# Side-chain changes in a minibinder against a putative archaeal adenylate kinase

The starting design is a 90-residue minibinder directed at a putative adenylate kinase from Candidatus Aenigmatarchaeota archaeon; the target sequence may represent one domain of that protein. All structures and binding outcomes described here come from computation rather than measurement.

Target sequence: MSIIVAITGTPATGKTSIAKALAKKLGWKLVELNKLAAQKGCFCGYDRQRKVKIVDVEKVKKQVQKLPGNLVIESHYAHDLPNDLTVVLRCSIAELRKRMEKKGWTHEKIEENAQAEIMEICKSEALELNRNVLEIDTTRKNPGDLVGDIEKTIKGITV

Starting binder: GLTKEEKEEIKILEEEIEIIEEIFTILYKEVMKLKAELEKDPDNKELKEEIKILFKIKDVLYQMGRALVREISKITGKPYIRLRFGFLQD

Two binder helices lie against the target stretch from Gln115 to Glu128. The first sets Phe24, Tyr28, Val31 and Met32 against a largely nonpolar patch around the target's Ile118 and Met119. The second contributes Phe55, Lys58, Asp59, Tyr62 and Arg66, combining packing with polar bonds to the target's Ser124, Glu125 and Glu128. A C-terminal loop reaches across to Cys44, Arg50 and Ile54 of the target. Each round introduces one mutation into the template, the best design so far, and is judged against it.

1. Ile81Met replaces a loop residue that packs against the target's Ile54. The predicted effect is neutral. Methionine only grazes Ile54, which suggests that close packing here contributes little.

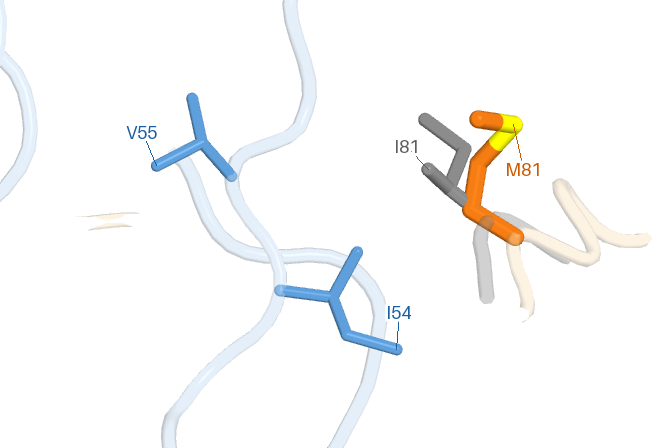
Ile81Met beside target Ile54 and Val55, with the old side chain gray, the new one orange and target residues blue. In every panel, a dashed line is a polar contact in that particular model; the text counts only contacts that most of the models share.

2. Asp90Ala removes the acidic side chain of the binder's last residue, which lightly touches target Trp105 and Lys109. Predicted binding is essentially unchanged. Alanine brushes target Asn34 instead, exchanging one marginal contact for another.

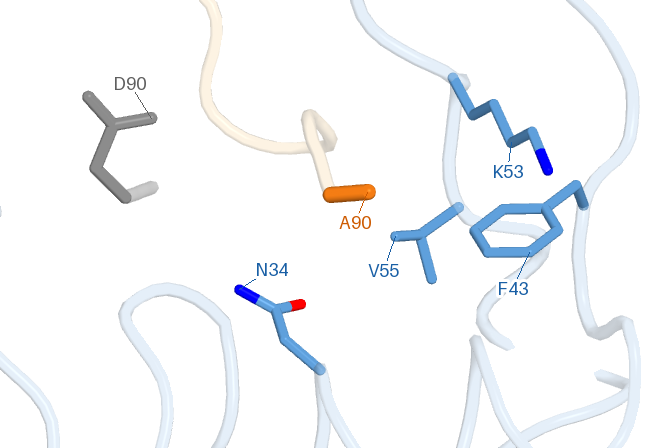
Asp90Ala with target Asn34, Phe43, Lys53 and Val55, the old binder overlaid on the new pose.

3. Gly86Arg adds a long, positive side chain where glycine skims the target's Arg50 and Glu112. It is expected to make little difference. Arginine forms salt bridges with target Asp80 and Glu125, and binder Phe85 gains packing on Gln115. The cost of desolvating the charges and ordering a flexible side chain may cancel these gains.

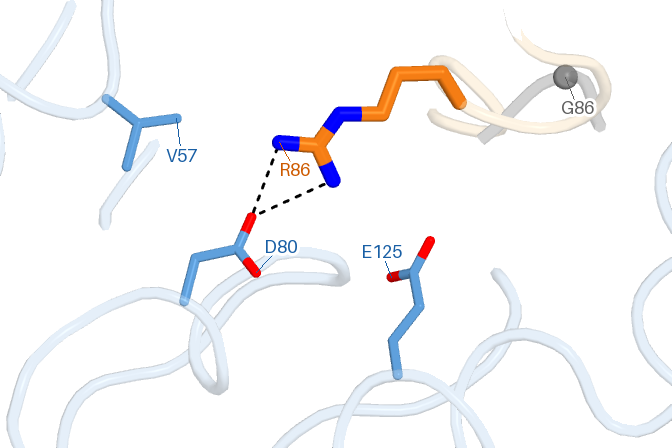
Gly86Arg with target Val57, Asp80 and Glu125, the old binder overlaid on the new pose.

4. Tyr62Asn shortens a second-helix residue that packs on target Ile121 and Glu125 and hydrogen-bonds to the latter. The computed outcome matches the template's. Asparagine keeps the hydrogen bond but loses the packing. New contacts from binder Pro79, Arg82 and Phe87, to target Asp56, Glu125 and Arg50 respectively, may compensate.

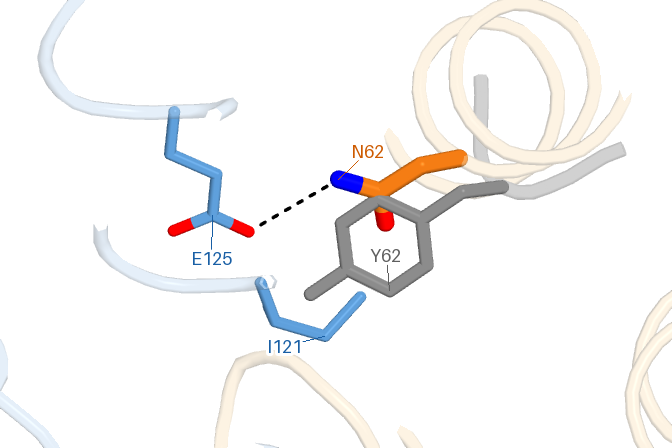
Tyr62Asn beside target Ile121 and Glu125.

5. Phe85Met exchanges a loop aromatic that has only a faint contact with target Glu112. The predicted effect is positive, and the variant becomes the template. Methionine has no persistent target contact, but binder Phe87 now packs on Arg50 and binder Leu88 on Ala116. The benefit is probably indirect, with removal of the ring allowing the neighboring loop residues to settle.

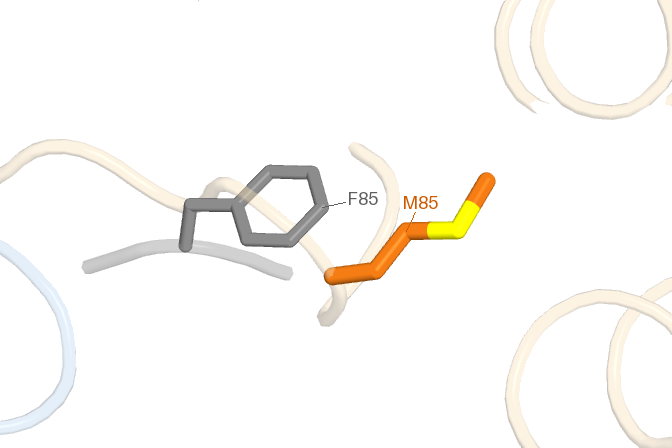
Phe85Met, the old binder overlaid on the new pose, with no target residue near enough to draw.

6. Pro79Leu alters a loop residue that rests on the target's Cys44. This is expected to hurt, so proline stays. Leucine packs on the same cysteine, leaving the loss unexplained by contacts; proline's constrained backbone may help hold the loop in place.

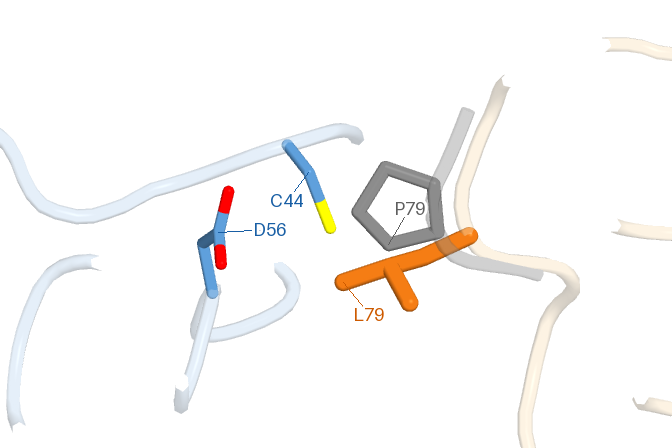
Pro79Leu beside target Cys44 and Asp56.

7. Arg82Pro removes a charged loop side chain that just reaches target His76. No appreciable change is predicted. Proline makes no lasting contact with the target, so the arginine's light touch appears dispensable.

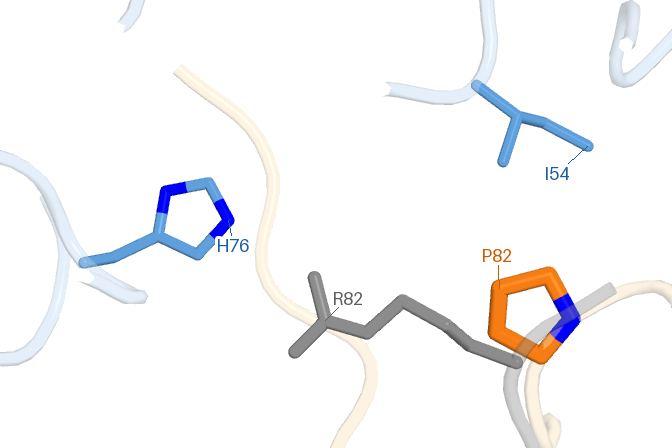
Arg82Pro with target Ile54 and His76.

8. Phe55Leu reduces the size of a second-helix residue packed against target Met119 and Glu120. It is predicted to boost binding greatly and joins Met85 in the template. Leucine keeps both partners, so the gain does not come from reaching new ones. A smaller aliphatic side chain plausibly fits this space better than a rigid ring, and leucine also favors helical structure.

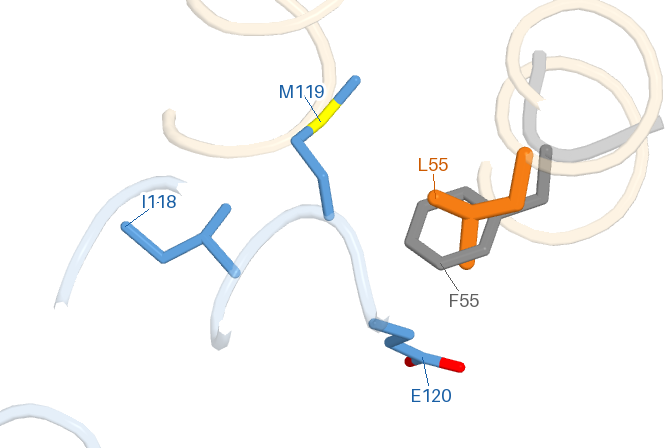
Phe55Leu beside target Ile118, Met119 and Glu120.

9. Tyr28Met replaces the first-helix ring that lies across target Gln115, Ile118 and Met119. The predicted effect is strongly negative, and tyrosine is retained. Methionine no longer reaches Ile118. Binder Phe24 also loses Gln115 and binder Ile81 loses Asp47, although binder Gln63 gains packing on Glu128. The broad ring probably covers the patch and steadies the helix in a way that a narrow chain cannot.

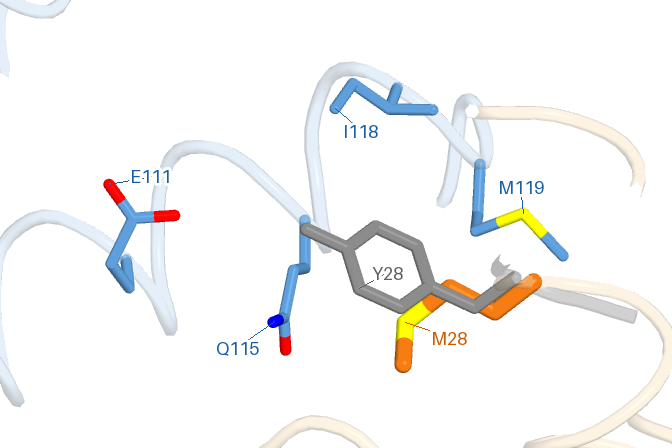
Tyr28Met with target Glu111, Gln115, Ile118 and Met119.

10. Lys58Arg conserves the charge of a residue that packs on target Met119 and hydrogen-bonds to both its backbone and Ser124. The mutation is predicted to diminish binding and is set aside. Arginine keeps the Met119 interactions but loses the Ser124 bond, suggesting that lysine's compact amino group is better placed to bridge the two.

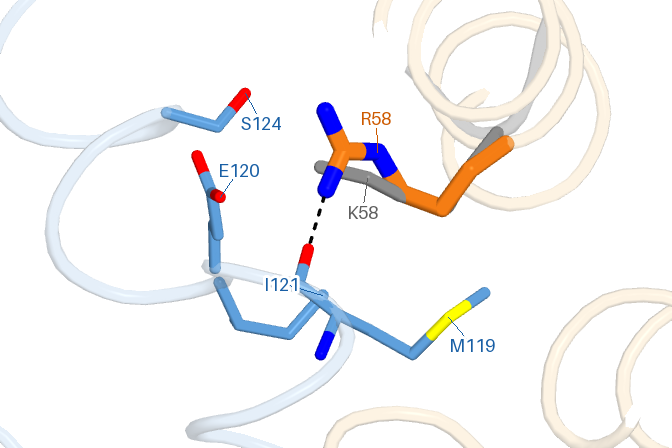
Lys58Arg with target Met119, Glu120, Ile121 and Ser124.

11. Leu88Ile changes the branching of a loop residue nestled among target Thr10, Pro11, His76, Ala116 and Cys122. It is expected neither to help nor to hurt. Isoleucine keeps Pro11, His76 and Ala116 while trading Thr10 and Cys122 for Ile121. The pocket appears to accept either aliphatic shape.

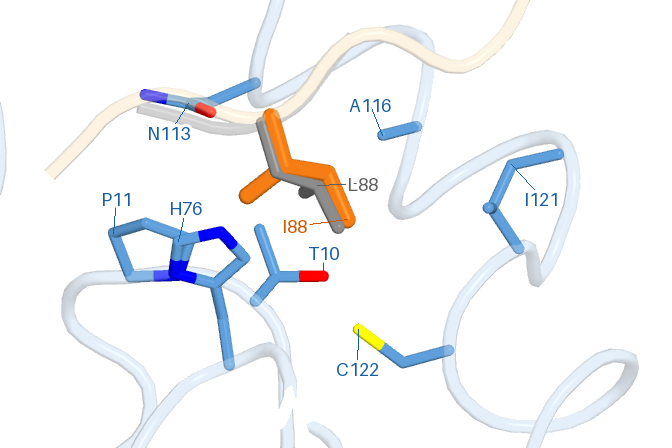
Leu88Ile among target Thr10, Pro11, His76, Ala116, Ile121 and Cys122.

12. Ile81Pro returns to position 81, which in the current template packs on target Asp47. Predicted binding holds level. Proline makes only a glancing contact with target Ile54, much as methionine did, again implying that this position carries little of the interface.

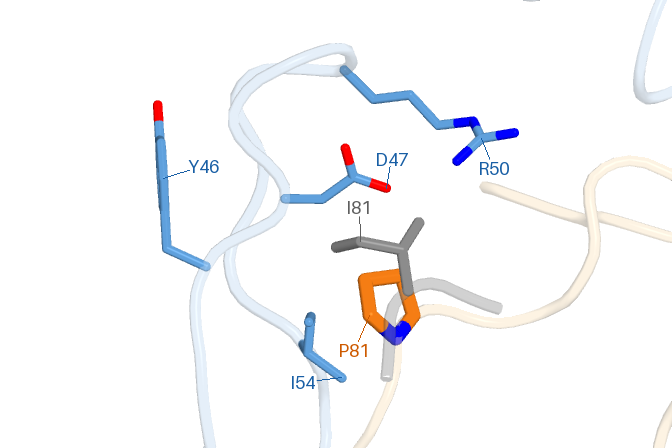
Ile81Pro with target Tyr46, Asp47, Arg50 and Ile54.

13. Gly86Ser places a small polar side chain where glycine now skims target Gln115, Ala116 and Ile121. The predicted effect is negative, and glycine remains. Serine barely reaches Glu112, while binder Gln89 loses its contacts with Lys109 and Asn113, and binder Asp90 its backbone bond to Lys109. Serine may disturb the tail's path without offering the compensating salt bridges that arginine made in an earlier template.

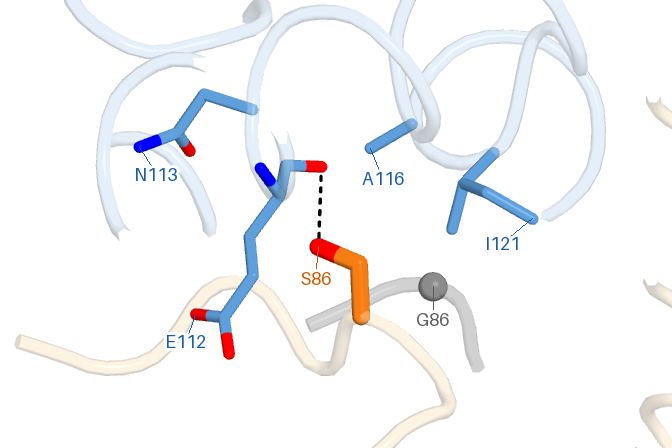
Gly86Ser with target Glu112, Asn113, Ala116 and Ile121.

14. Gln63Glu introduces a negative charge at a second-helix position in slight contact with target Glu128. The expected effect is negligible. The two acids end up close together, but this peripheral site may be solvated enough to soften their repulsion.

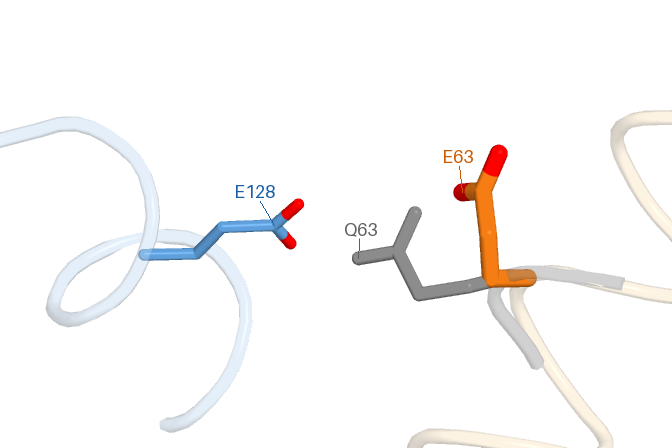
Gln63Glu beside target Glu128.

15. Leu88Phe enlarges the residue that fills the target pocket of Thr10, Pro11, His76, Ala116 and Cys122. It is expected to hurt, and leucine is kept. Phenylalanine packs only on Ile121. Binder Phe87 shifts from Arg50 to Ala116 and Ile121, and binder Gln89 loses Lys109 and Asn113. Since isoleucine is tolerated, the ring is probably too bulky for the pocket and displaces the tail.

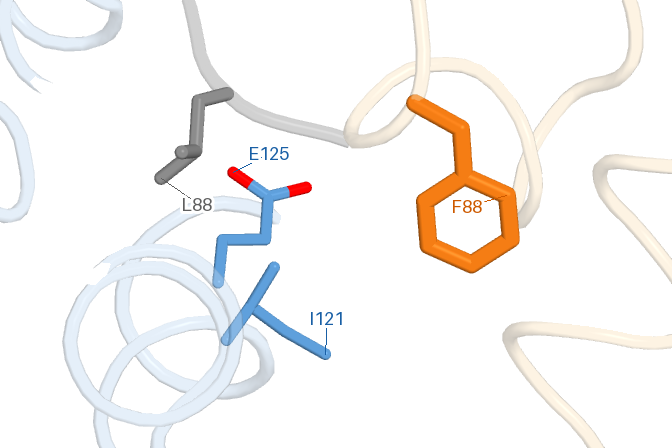
Leu88Phe with target Ile121 and Glu125, the old binder overlaid on the new pose.

16. Leu55Asn puts a polar amide in place of the leucine packed on target Met119 and Glu120. Binding is predicted to diminish sharply, so the template stands. The variant cannot be placed reliably on the target, and its contacts are therefore unknown. Together with round 8, this suggests a need for nonpolar character as well as modest size.

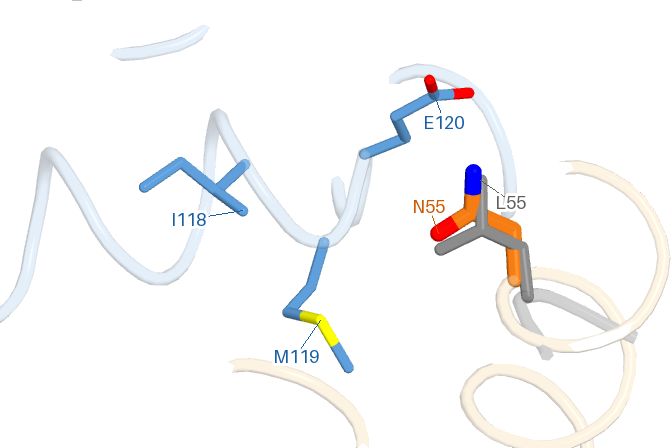
Leu55Asn, overlaid on the earlier design's pose, with target Ile118, Met119 and Glu120.

17. Gln89Glu charges a tail residue that packs on target Lys109 and hydrogen-bonds through its backbone to Asn113. The predicted effect is negative, and glutamine stays. Glutamate still packs on Lys109 but loses the Asn113 bond. Binder Asp90 loses its bonds to Asn34 and Lys109 and comes close to the like-charged target Glu74. A second adjacent acid may push the tail out of register.

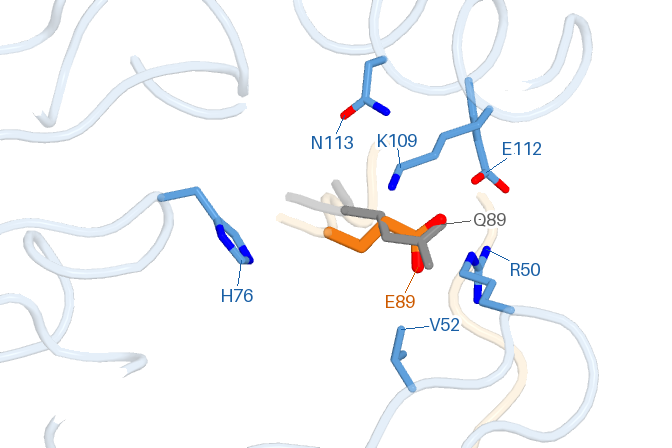
Gln89Glu with target Arg50, His76, Lys109, Glu112 and Asn113.

18. Arg82His changes a loop residue that now has no stable target contact. It is predicted to diminish binding and is not adopted. Histidine makes no steady contact either. Binder Leu88 gains a backbone bond to His76 but loses Thr10, while binder Phe24 loses Gln115 and binder Gln89 loses Lys109. The effect seems indirect, and the contacts do not explain why proline was tolerated here earlier.

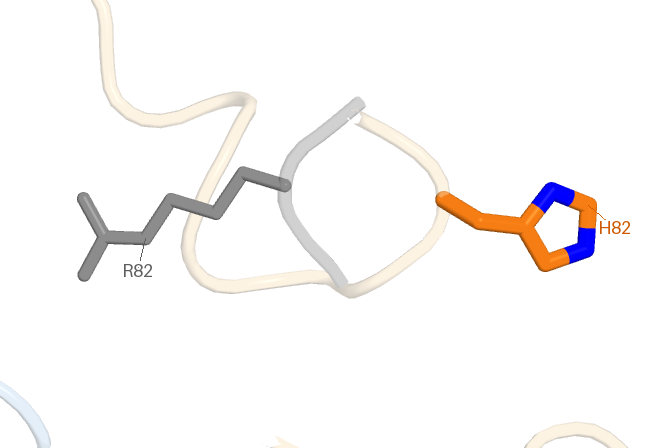
Arg82His, the old binder overlaid on the new pose, with no target residue near enough to draw.

The best design carries Phe55Leu/Phe85Met. It is predicted to bind far better than the starting design, and its interface is modelled with confidence.

Final binder: GLTKEEKEEIKILEEEIEIIEEIFTILYKEVMKLKAELEKDPDNKELKEEIKILLKIKDVLYQMGRALVREISKITGKPYIRLRMGFLQD

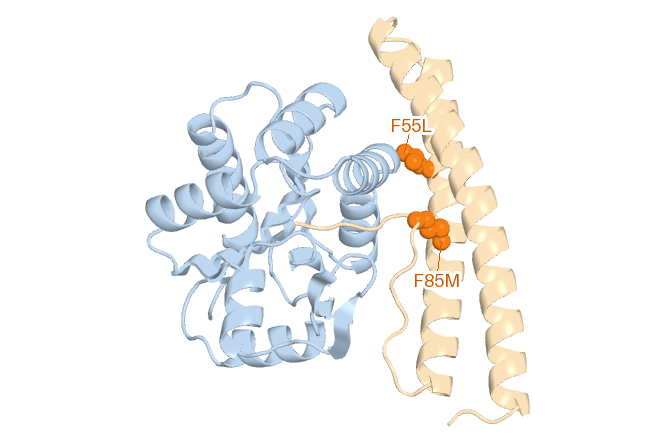
The final complex, with the target pale blue, the binder pale orange and the side chains that differ from the start as orange spheres.

The predictions favor a binder that covers the target's Ile118 and Met119 with well-fitted side chains: a broad aromatic at binder position 28, a medium aliphatic at 55, and a lysine at 58 that bridges the Met119 backbone and Ser124. Binder Phe24, Val31 and Met32 complete this patch, with Lys35, Asp59 and Arg66 making polar contacts around it, although none of these was varied.

The binder's tail supplies a second anchor. Here the predictions favor leucine or isoleucine at 88, in the pocket by target Pro11, His76 and Ala116, and neutral glutamine at 89. Proline at 79, methionine at 85 and glycine at 86 appear to support the loop's placement, while positions 62, 63 and 81 tolerate the changes tried. The substitutions to avoid, on these predictions, are a narrow chain at 28, a polar or aromatic one at 55, arginine at 58, a ring at 88, an acid at 89, and leucine at 79, histidine at 82 or serine at 86.